Designing a nanobody against a ferredoxin

The target was a ferredoxin from Verrucomicrobiota, possibly a single domain of the protein. Ferredoxins are small iron-sulfur proteins that carry electrons. The site was a patch of loops and helices where hydrophobic side chains and cysteines lay beside acidic residues.

Target sequence: MGLIFGDSNTNINGLNINFMADIANRYPENVTGKFYVDNQCIDCDLCRETAPDNFTRNDDGGYSYVYKQPTTPDEEARCKEAMEGCPVEAIGNNGP

Starting nanobody: QVQLQESGGGLVQPGGSLRLSCAASGDISKFHYMGWYRQSPGKQRELVATILRNGRTHHVYSVKGRFTISRENAKNAWYLQMNSLKPEDTGVYYCHAMLSVSTSSWGQGTQVTVSS

Predicted structure:
Amino acid sequence: MGLIFGDSNTNINGLNINFMADIANRYPENVTGKFYVDNQCIDCDLCRETAPDNFTRNDDGGYSYVYKQPTTPDEEARCKEAMEGCPVEAIGNNGP
Amino acid sequence: QVQLQESGGGLVQPGGSLRLSCAASGDISKFHYMGWYRQSPGKQRELVATILRNGRTHHVYSVKGRFTISRENAKNAWYLQMNSLKPEDTGVYYCHAMLSVSTSSWGQGTQVTVSS
Repeated sequence: MGLIFGDSNTNINGLNINFMADIANRYPENVTGKFYVDNQCIDCDLCRETAPDNFTRNDDGGYSYVYKQPTTPDEEARCKEAMEGCPVEAIGNNGP
Repeated sequence: QVQLQESGGGLVQPGGSLRLSCAASGDISKFHYMGWYRQSPGKQRELVATILRNGRTHHVYSVKGRFTISRENAKNAWYLQMNSLKPEDTGVYYCHAMLSVSTSSWGQGTQVTVSS
């Protein structure tokens, strides 16, 4: 039986499950650290506009990745905004 | 803020076609993300298709080959052409657009009913 994941806050048995990025599916270009982009990315550029000091584009692949982990509180806040605002939830913060 | 209004919903027989329109009150060339979502009875709202600022499109598997998203920047509108409709496609269809991660708009929804 297939599972329905039409909304990020619906769990399998009616409990809330957030559809989150999966660290196992992160792009290889992500530098080590808690933020990363996984293969759900659709290349919408929102994260790169929100946190340009931390996210950039792989032009060949047409996706975003983290090229620099945040080093200031302002960068941390922008990365969090990018993660929370990603329409396909392709950004996680549980990276190594 | 930009307001969105859907049109084109209705009652159609299985195998039929409908074309949904999302009219925006402002310049859609500035949106990073434009899309169509649907909510079937008893289910959560789900993504159907998206069109990005650079023109790239994405369709979910269940509609691929049957539905096509498109846009007309000059008319501040985007569309969902729905062909080969099935009863499973029944639901309220919403358009959605994002100007930024914190600035987005939803339409009010248009009913699509696929039945005899």

All structures and binding outcomes here were predictions, with no experimental measurements behind them. Residues are numbered sequentially along each chain, not by an antibody scheme.

The starting nanobody used all three binding loops. In CDR1, His32 lay against the target's Asp45, Leu46 and Glu49, and Tyr33 against Ile42 and Pro87. In CDR2, Leu52 and His58 met Ile42, while Arg53 and Arg56 formed salt bridges with Asp45 and Asp43. In CDR3, Met98 and Val101 rested on Leu46 and nearby target residues. Each variant was made from the best design so far and compared with it.

The first variant changed tyrosine 33 to leucine, leucine 52 to valine and serine 100 to tyrosine, one mutation in each loop. Predicted affinity fell. Both shortened side chains lost the target's Ile42, and Tyr100 found no stable partner where serine had grazed Leu46. The binder shifted, taking His32 off Asp45 and Met98 off Pro87. Thinner hydrophobic coverage was a plausible cause, though no single mutation could be blamed.

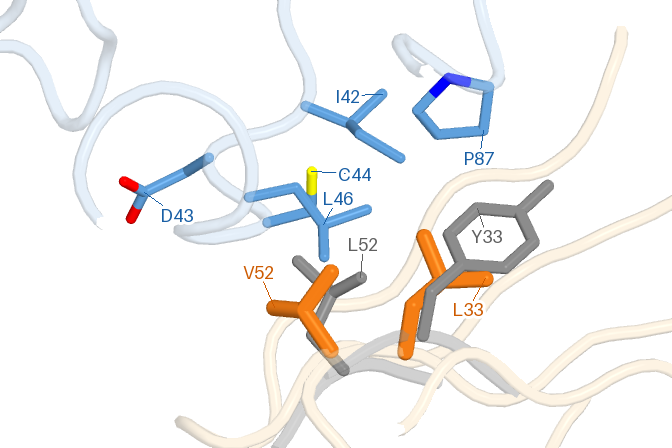
Tyrosine 33 to leucine and leucine 52 to valine near the target's Ile42, Cys44 and Pro87, with old side chains gray, new ones orange and target residues blue. In every panel, a dashed line is a polar contact in that particular model; the discussion ignores those that don't recur across predictions.

Changing only methionine 98 to tyrosine in CDR3 left computed binding about the same. The ring kept the target's Leu46 and exchanged Pro87 for Gly85. As the binder moved, Tyr33 gained a hydrogen bond to the Gly85 backbone and Arg53 a salt bridge with Glu49, but Tyr33 left Ile42 and Val101 left Thr50 and Gly85. Gains and losses apparently cancelled, and the starting design was retained.

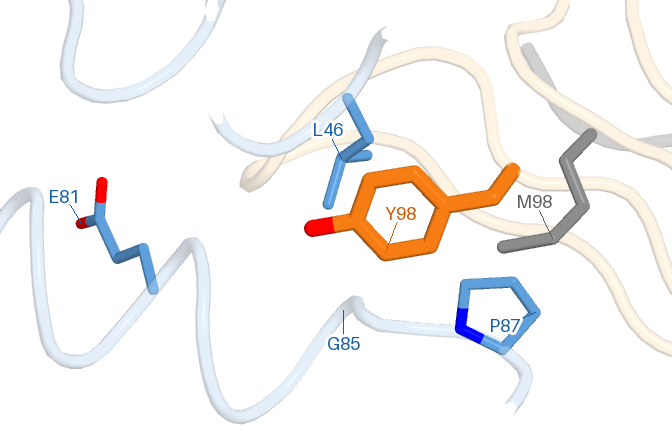
Methionine 98 to tyrosine beside the target's Leu46, Gly85 and Pro87.

With histidine 32 to tyrosine, leucine 52 to valine and serine 100 to methionine, computed binding went down. Tyr32 covered the same target residues as histidine, with a hydrogen bond to Glu49 in place of the one to Asp45. Val52 kept Ile42 and Cys44, and Met100 only brushed Leu46. Elsewhere Arg53 gained Glu49 and Arg56 settled against Gly62, while Val101 lost Gly85. These contacts did not clearly explain the decline.

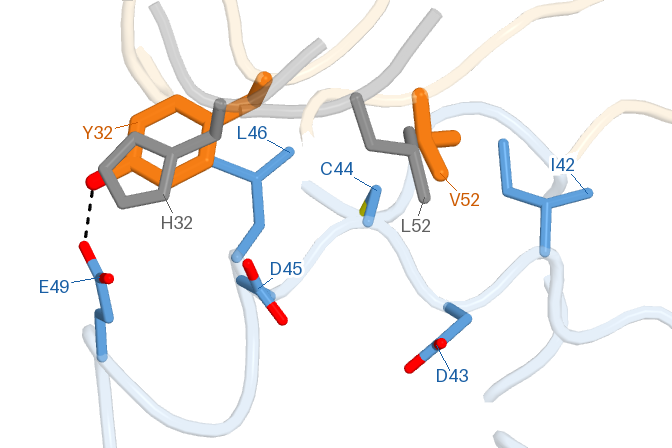
Histidine 32 to tyrosine and leucine 52 to valine along the target's Ile42, Cys44, Asp45 and Glu49.

The next variant combined histidine 32 to arginine, leucine 52 to phenylalanine and arginine 53 to glycine, and predicted affinity fell sharply. The binder could not be placed reliably, so there were no new contacts to read. Glycine could not have kept the salt bridge with the target's Asp45, and phenylalanine may have crowded Ile42 and Cys44.

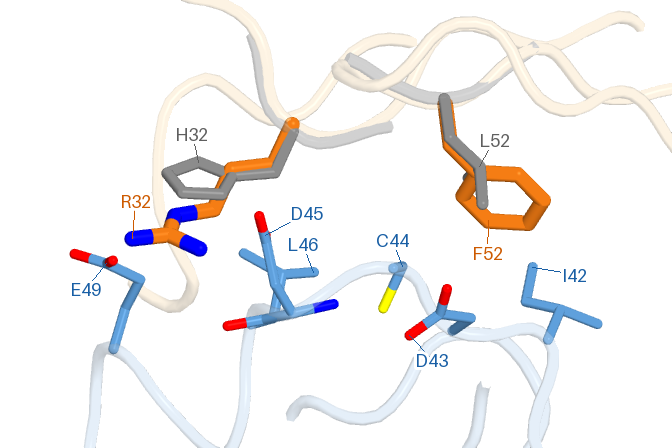
Histidine 32 to arginine and leucine 52 to phenylalanine, laid onto the earlier design's pose near the target's Ile42, Cys44, Asp45 and Glu49.

Histidine 32 to arginine was then joined by leucine 52 to valine and methionine 98 to phenylalanine. Computed binding dropped steeply, again without a dependable model of the complex. Arginine might seem to suit the target's Asp45 and Glu49, but a flexible, charged chain could be a poor substitute for a ring lying across them and Leu46. The accompanying mutations left that idea unproven.

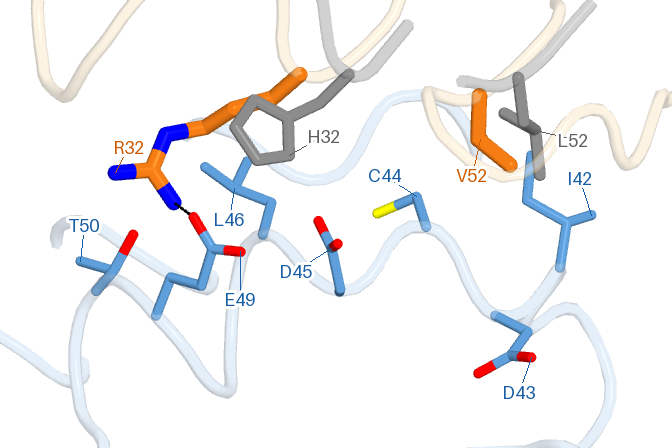
Histidine 32 to arginine and leucine 52 to valine beside the target's Ile42, Cys44, Asp45, Leu46 and Glu49.

Leucine 52 to tyrosine and asparagine 54 to leucine in CDR2, with valine 101 to aspartate in CDR3, brought a large fall in predicted affinity. The binder's position became uncertain. Asn54 had only skimmed the target's Asp43, but Val101 had rested against Leu46, Thr50, Glu81 and Gly85, where a negative charge could be repelled. Tyrosine may also have been too bulky at position 52.

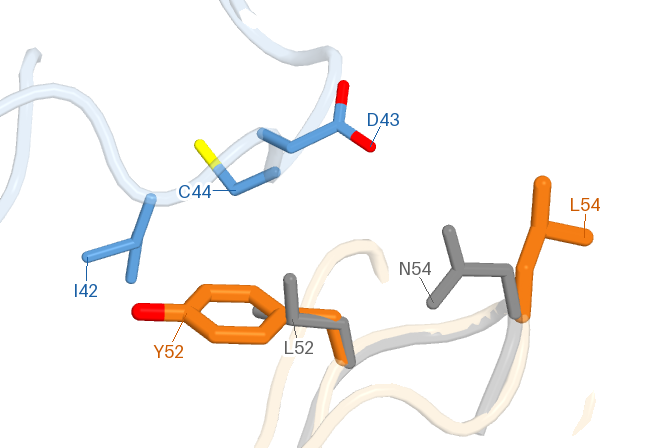
Leucine 52 to tyrosine and asparagine 54 to leucine, laid onto the earlier design's pose by the target's Ile42, Asp43 and Cys44.

Leucine 52 to alanine and histidine 58 to phenylalanine in CDR2, with threonine 103 to arginine in CDR3, raised predicted affinity. The binder settled differently. Small as it was, Ala52 still reached the target's Ile42 and Cys44, and Phe58 lay against Val88 where histidine had met Ile42. Position 103 had no lasting contact before or after. Tyr33 traded Ile42 for Cys44 and hydrogen-bonded to the Gly85 backbone, while Asn54 bonded to the Asp43 backbone. Arg56 lost its salt bridge with Asp43 but also moved away from the like charge of the target's Arg57. Less bulk at position 52 may have allowed this fit. All three mutations were carried forward.

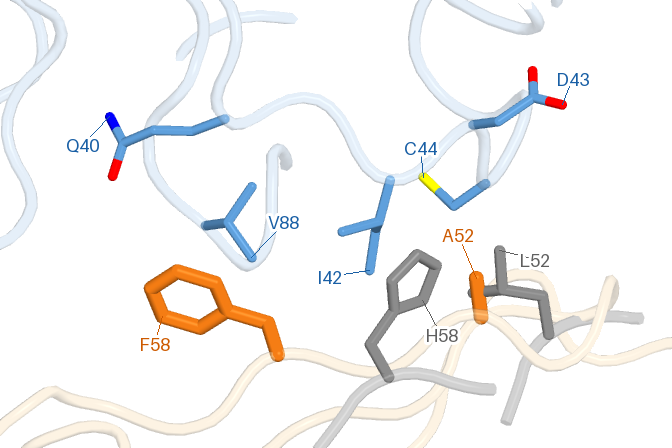
Leucine 52 to alanine and histidine 58 to phenylalanine near the target's Ile42, Cys44 and Val88.

On this background came tyrosine 33 to leucine in CDR1, with threonine 50 to valine and arginine 56 to valine in CDR2. Computed binding went down. Leu33 and Val56 kept their nonpolar contacts but could not make the old side chains' hydrogen bonds to the target backbone at Gly85 and Cys41. Position 50 remained marginal. The binder shifted, and although Phe58 gained Ile42, Ala52 lost it, Val60 left Phe19 and Val101 left Glu49. The result suggested that those backbone bonds helped hold the binder in place.

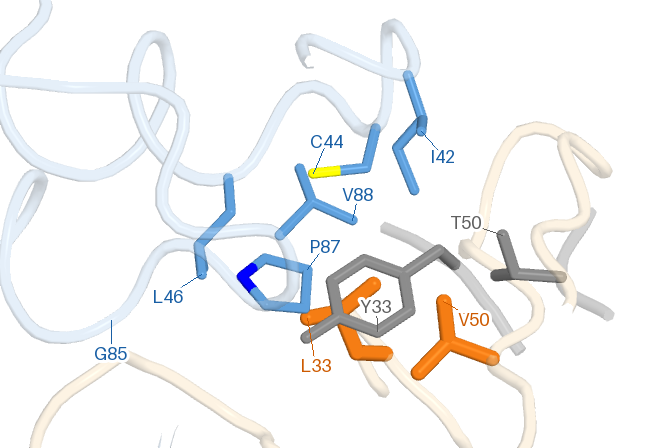
Tyrosine 33 to leucine and threonine 50 to valine near the target's Ile42, Cys44, Gly85 and Pro87.

Threonine 50 to phenylalanine, made alone, lowered predicted affinity greatly. Threonine had sat at the very edge of contact with the target's Ile42, Pro87 and Val88, and the variant yielded no trustworthy complex. The gap was probably too narrow for a ring, so light contact need not mean spare room.

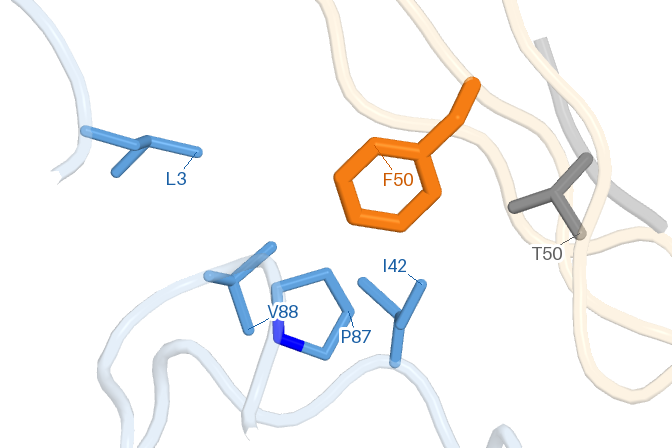
Threonine 50 to phenylalanine beside the target's Ile42, Pro87 and Val88.

When phenylalanine 58 was changed to histidine, its starting residue, computed binding went far down. Phenylalanine had lain against the target's Val88, whereas histidine held no steady contact. The binder moved, and His32 lost its packing against Asp45, Val60 its contact with Phe19 and Ser102 its hydrogen bond to Glu81. This single mutation showed that Phe58 mattered on this background, probably because a larger, less polar ring suited the hydrophobic surface.

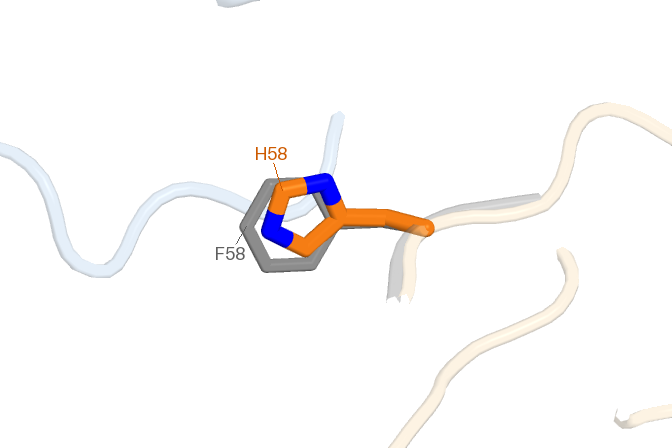
Phenylalanine 58 to histidine, with the old binder laid onto the new pose and no target residue close enough to be drawn.

Histidine 32 to tyrosine was next made by itself, and predicted affinity rose. Tyrosine still covered the target's Asp45, Leu46 and Glu49 and hydrogen-bonded to Glu49, though it gave up histidine's bonds to Asp45 and the Cys44 backbone. Arg53 also came to lie against Asp45. Better packing may have outweighed the lost bonds. The mutation was kept, although it had earlier belonged to a variant predicted to bind less well, with other mutations and another background.

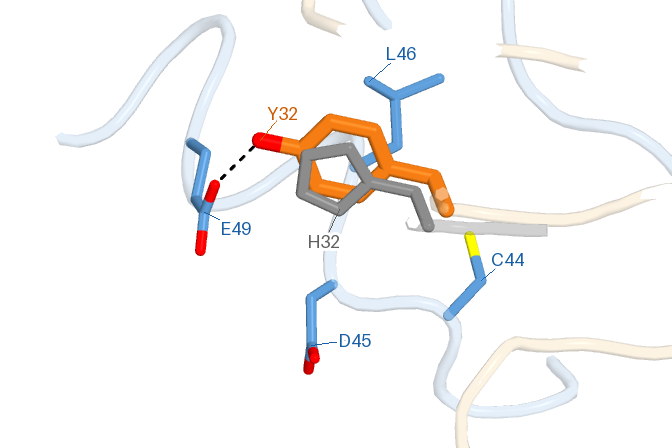
Histidine 32 to tyrosine against the target's Cys44, Asp45, Leu46 and Glu49.

Tyrosine 32 to isoleucine, tyrosine 33 to methionine and phenylalanine 58 to tyrosine together sent computed binding down sharply. No reliable placement emerged. Removing both CDR1 rings, whose hydroxyls could bond to the target's Glu49 and Gly85, was a likely cause, but this variant could not separate that from the change facing Val88.

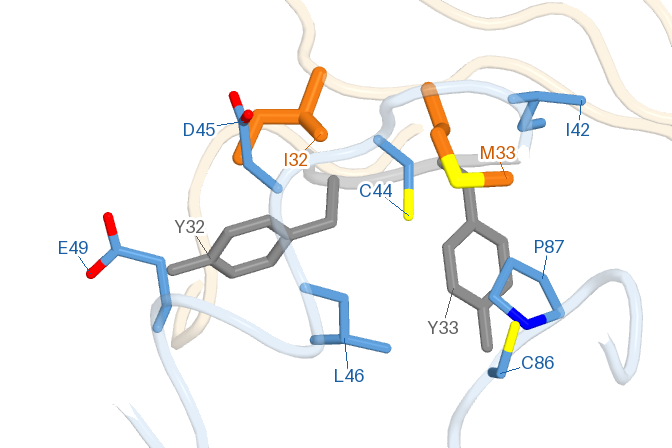
Tyrosine 32 to isoleucine and tyrosine 33 to methionine near the target's Cys44, Asp45, Glu49 and Pro87.

For alanine 52 to aspartate, methionine 98 to leucine and valine 101 to phenylalanine, predicted affinity was much lower. The arrangement of the complex was unresolved. Aspartate would have put a charge against the target's Ile42 and Cys44, close to acidic Asp43. The CDR3 mutations also altered the shapes facing Leu46, Glu49 and Thr50, and could have contributed.

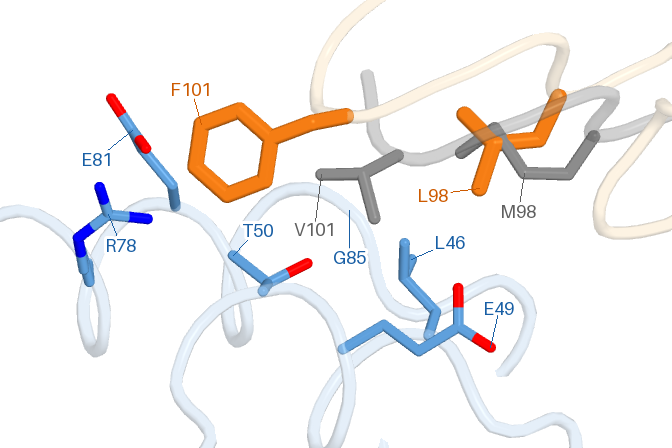
Methionine 98 to leucine and valine 101 to phenylalanine near the target's Leu46, Glu49 and Thr50.

Another variant carried methionine 34 to glutamate in CDR1, threonine 57 to aspartate in CDR2 and methionine 98 to tyrosine in CDR3. Computed binding went up. Tyr98 kept the target's Leu46 and added Gly85, whose lack of a side chain can let a ring lie close. Position 34 still had no stable contact, and position 57 still only grazed Ile42. Tyr98 made the visible difference, but it had been neutral on the starting design and could not take sole credit. This became the best design so far.

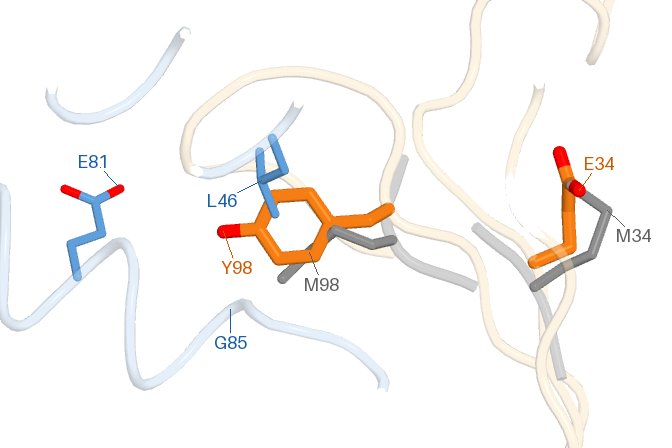
Methionine 98 to tyrosine and methionine 34 to glutamate, with the target's Leu46, Glu81 and Gly85.

Phenylalanine 58 to tyrosine, on its own, left predicted affinity essentially unchanged. The ring stayed on the target's Val88, although both it and the framework residue Leu47 lost Phe19. The hydroxyl was apparently tolerated without benefit, and phenylalanine was retained.

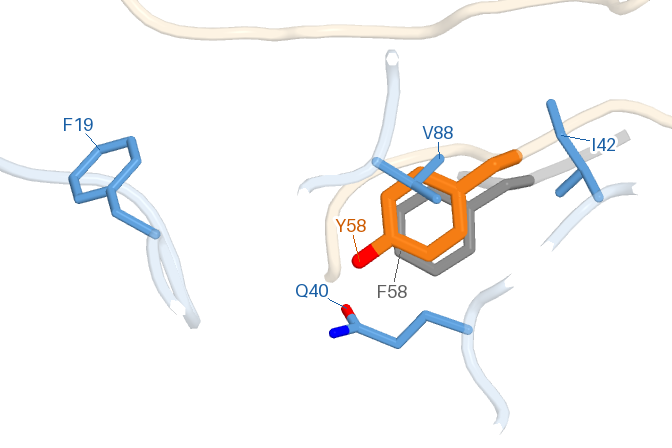
Phenylalanine 58 to tyrosine near the target's Phe19, Ile42 and Val88.

With alanine 52 to valine as the only mutation, predicted affinity fell. Valine touched the same target residues, Ile42 and Cys44, but Tyr33 lost Cys44 and Arg56 lost its hydrogen bond to the Cys41 backbone. The extra bulk seemed to hold these neighbors away from the target, so alanine stayed.

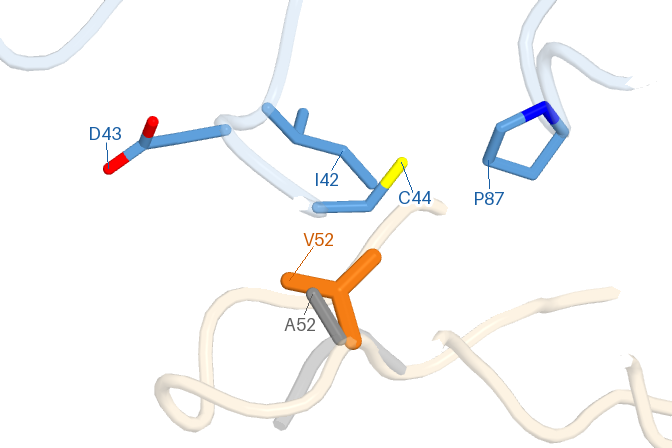
Alanine 52 to valine beside the target's Ile42, Asp43, Cys44 and Pro87.

The best design overall was the variant that introduced Glu34, Asp57 and Tyr98, having inherited Tyr32, Ala52, Phe58 and Arg103. Its predicted affinity was far above that of the starting nanobody, and its interface was modelled with confidence.

Final nanobody: QVQLQESGGGLVQPGGSLRLSCAASGDISKFYYEGWYRQSPGKQRELVATIARNGRDFHVYSVKGRFTISRENAKNAWYLQMNSLKPEDTGVYYCHAYLSVSRSSWGQGTQVTVSS

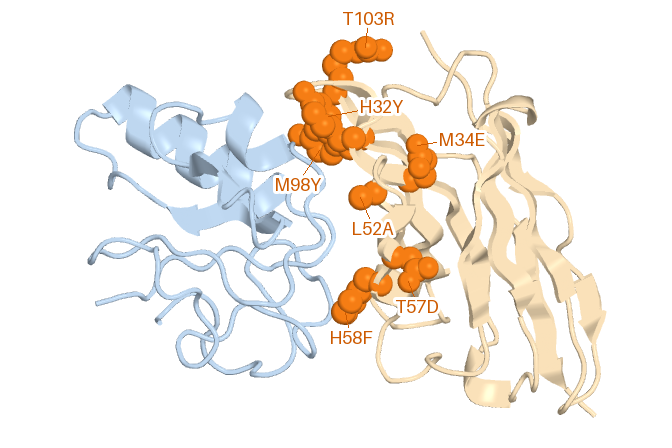
The whole final complex, with the target pale blue, the binder pale orange and side chains that differ from the start shown as orange spheres.

For this target, the predictions favored aromatic rings around a small residue at binder position 52. Single mutations supported tyrosine at 32 across the target's Asp45, Leu46 and Glu49, alanine over valine at 52 against Ile42 and Cys44, and phenylalanine or tyrosine at 58 on Val88. Less directly, the models favored Tyr33 against Cys44 and Pro87 with a bond to the Gly85 backbone, tyrosine or methionine at 98 on Leu46, and a compact Val101 by Thr50. Polar support came from binder Arg53 pairing with Asp45 and Glu49, Asn54 and Arg56 bonding to the target backbone, and Ser102 bonding to Glu81. Framework Leu47 and Val60 covered the target's Phe19.

The clearest things to avoid were a bulky ring at binder position 50, added bulk at 52 and histidine in place of Phe58. Arginine at 32, aspartate at 52 or 101 and loss of Tyr33 also accompanied weaker predicted binding, though only in combination with other mutations.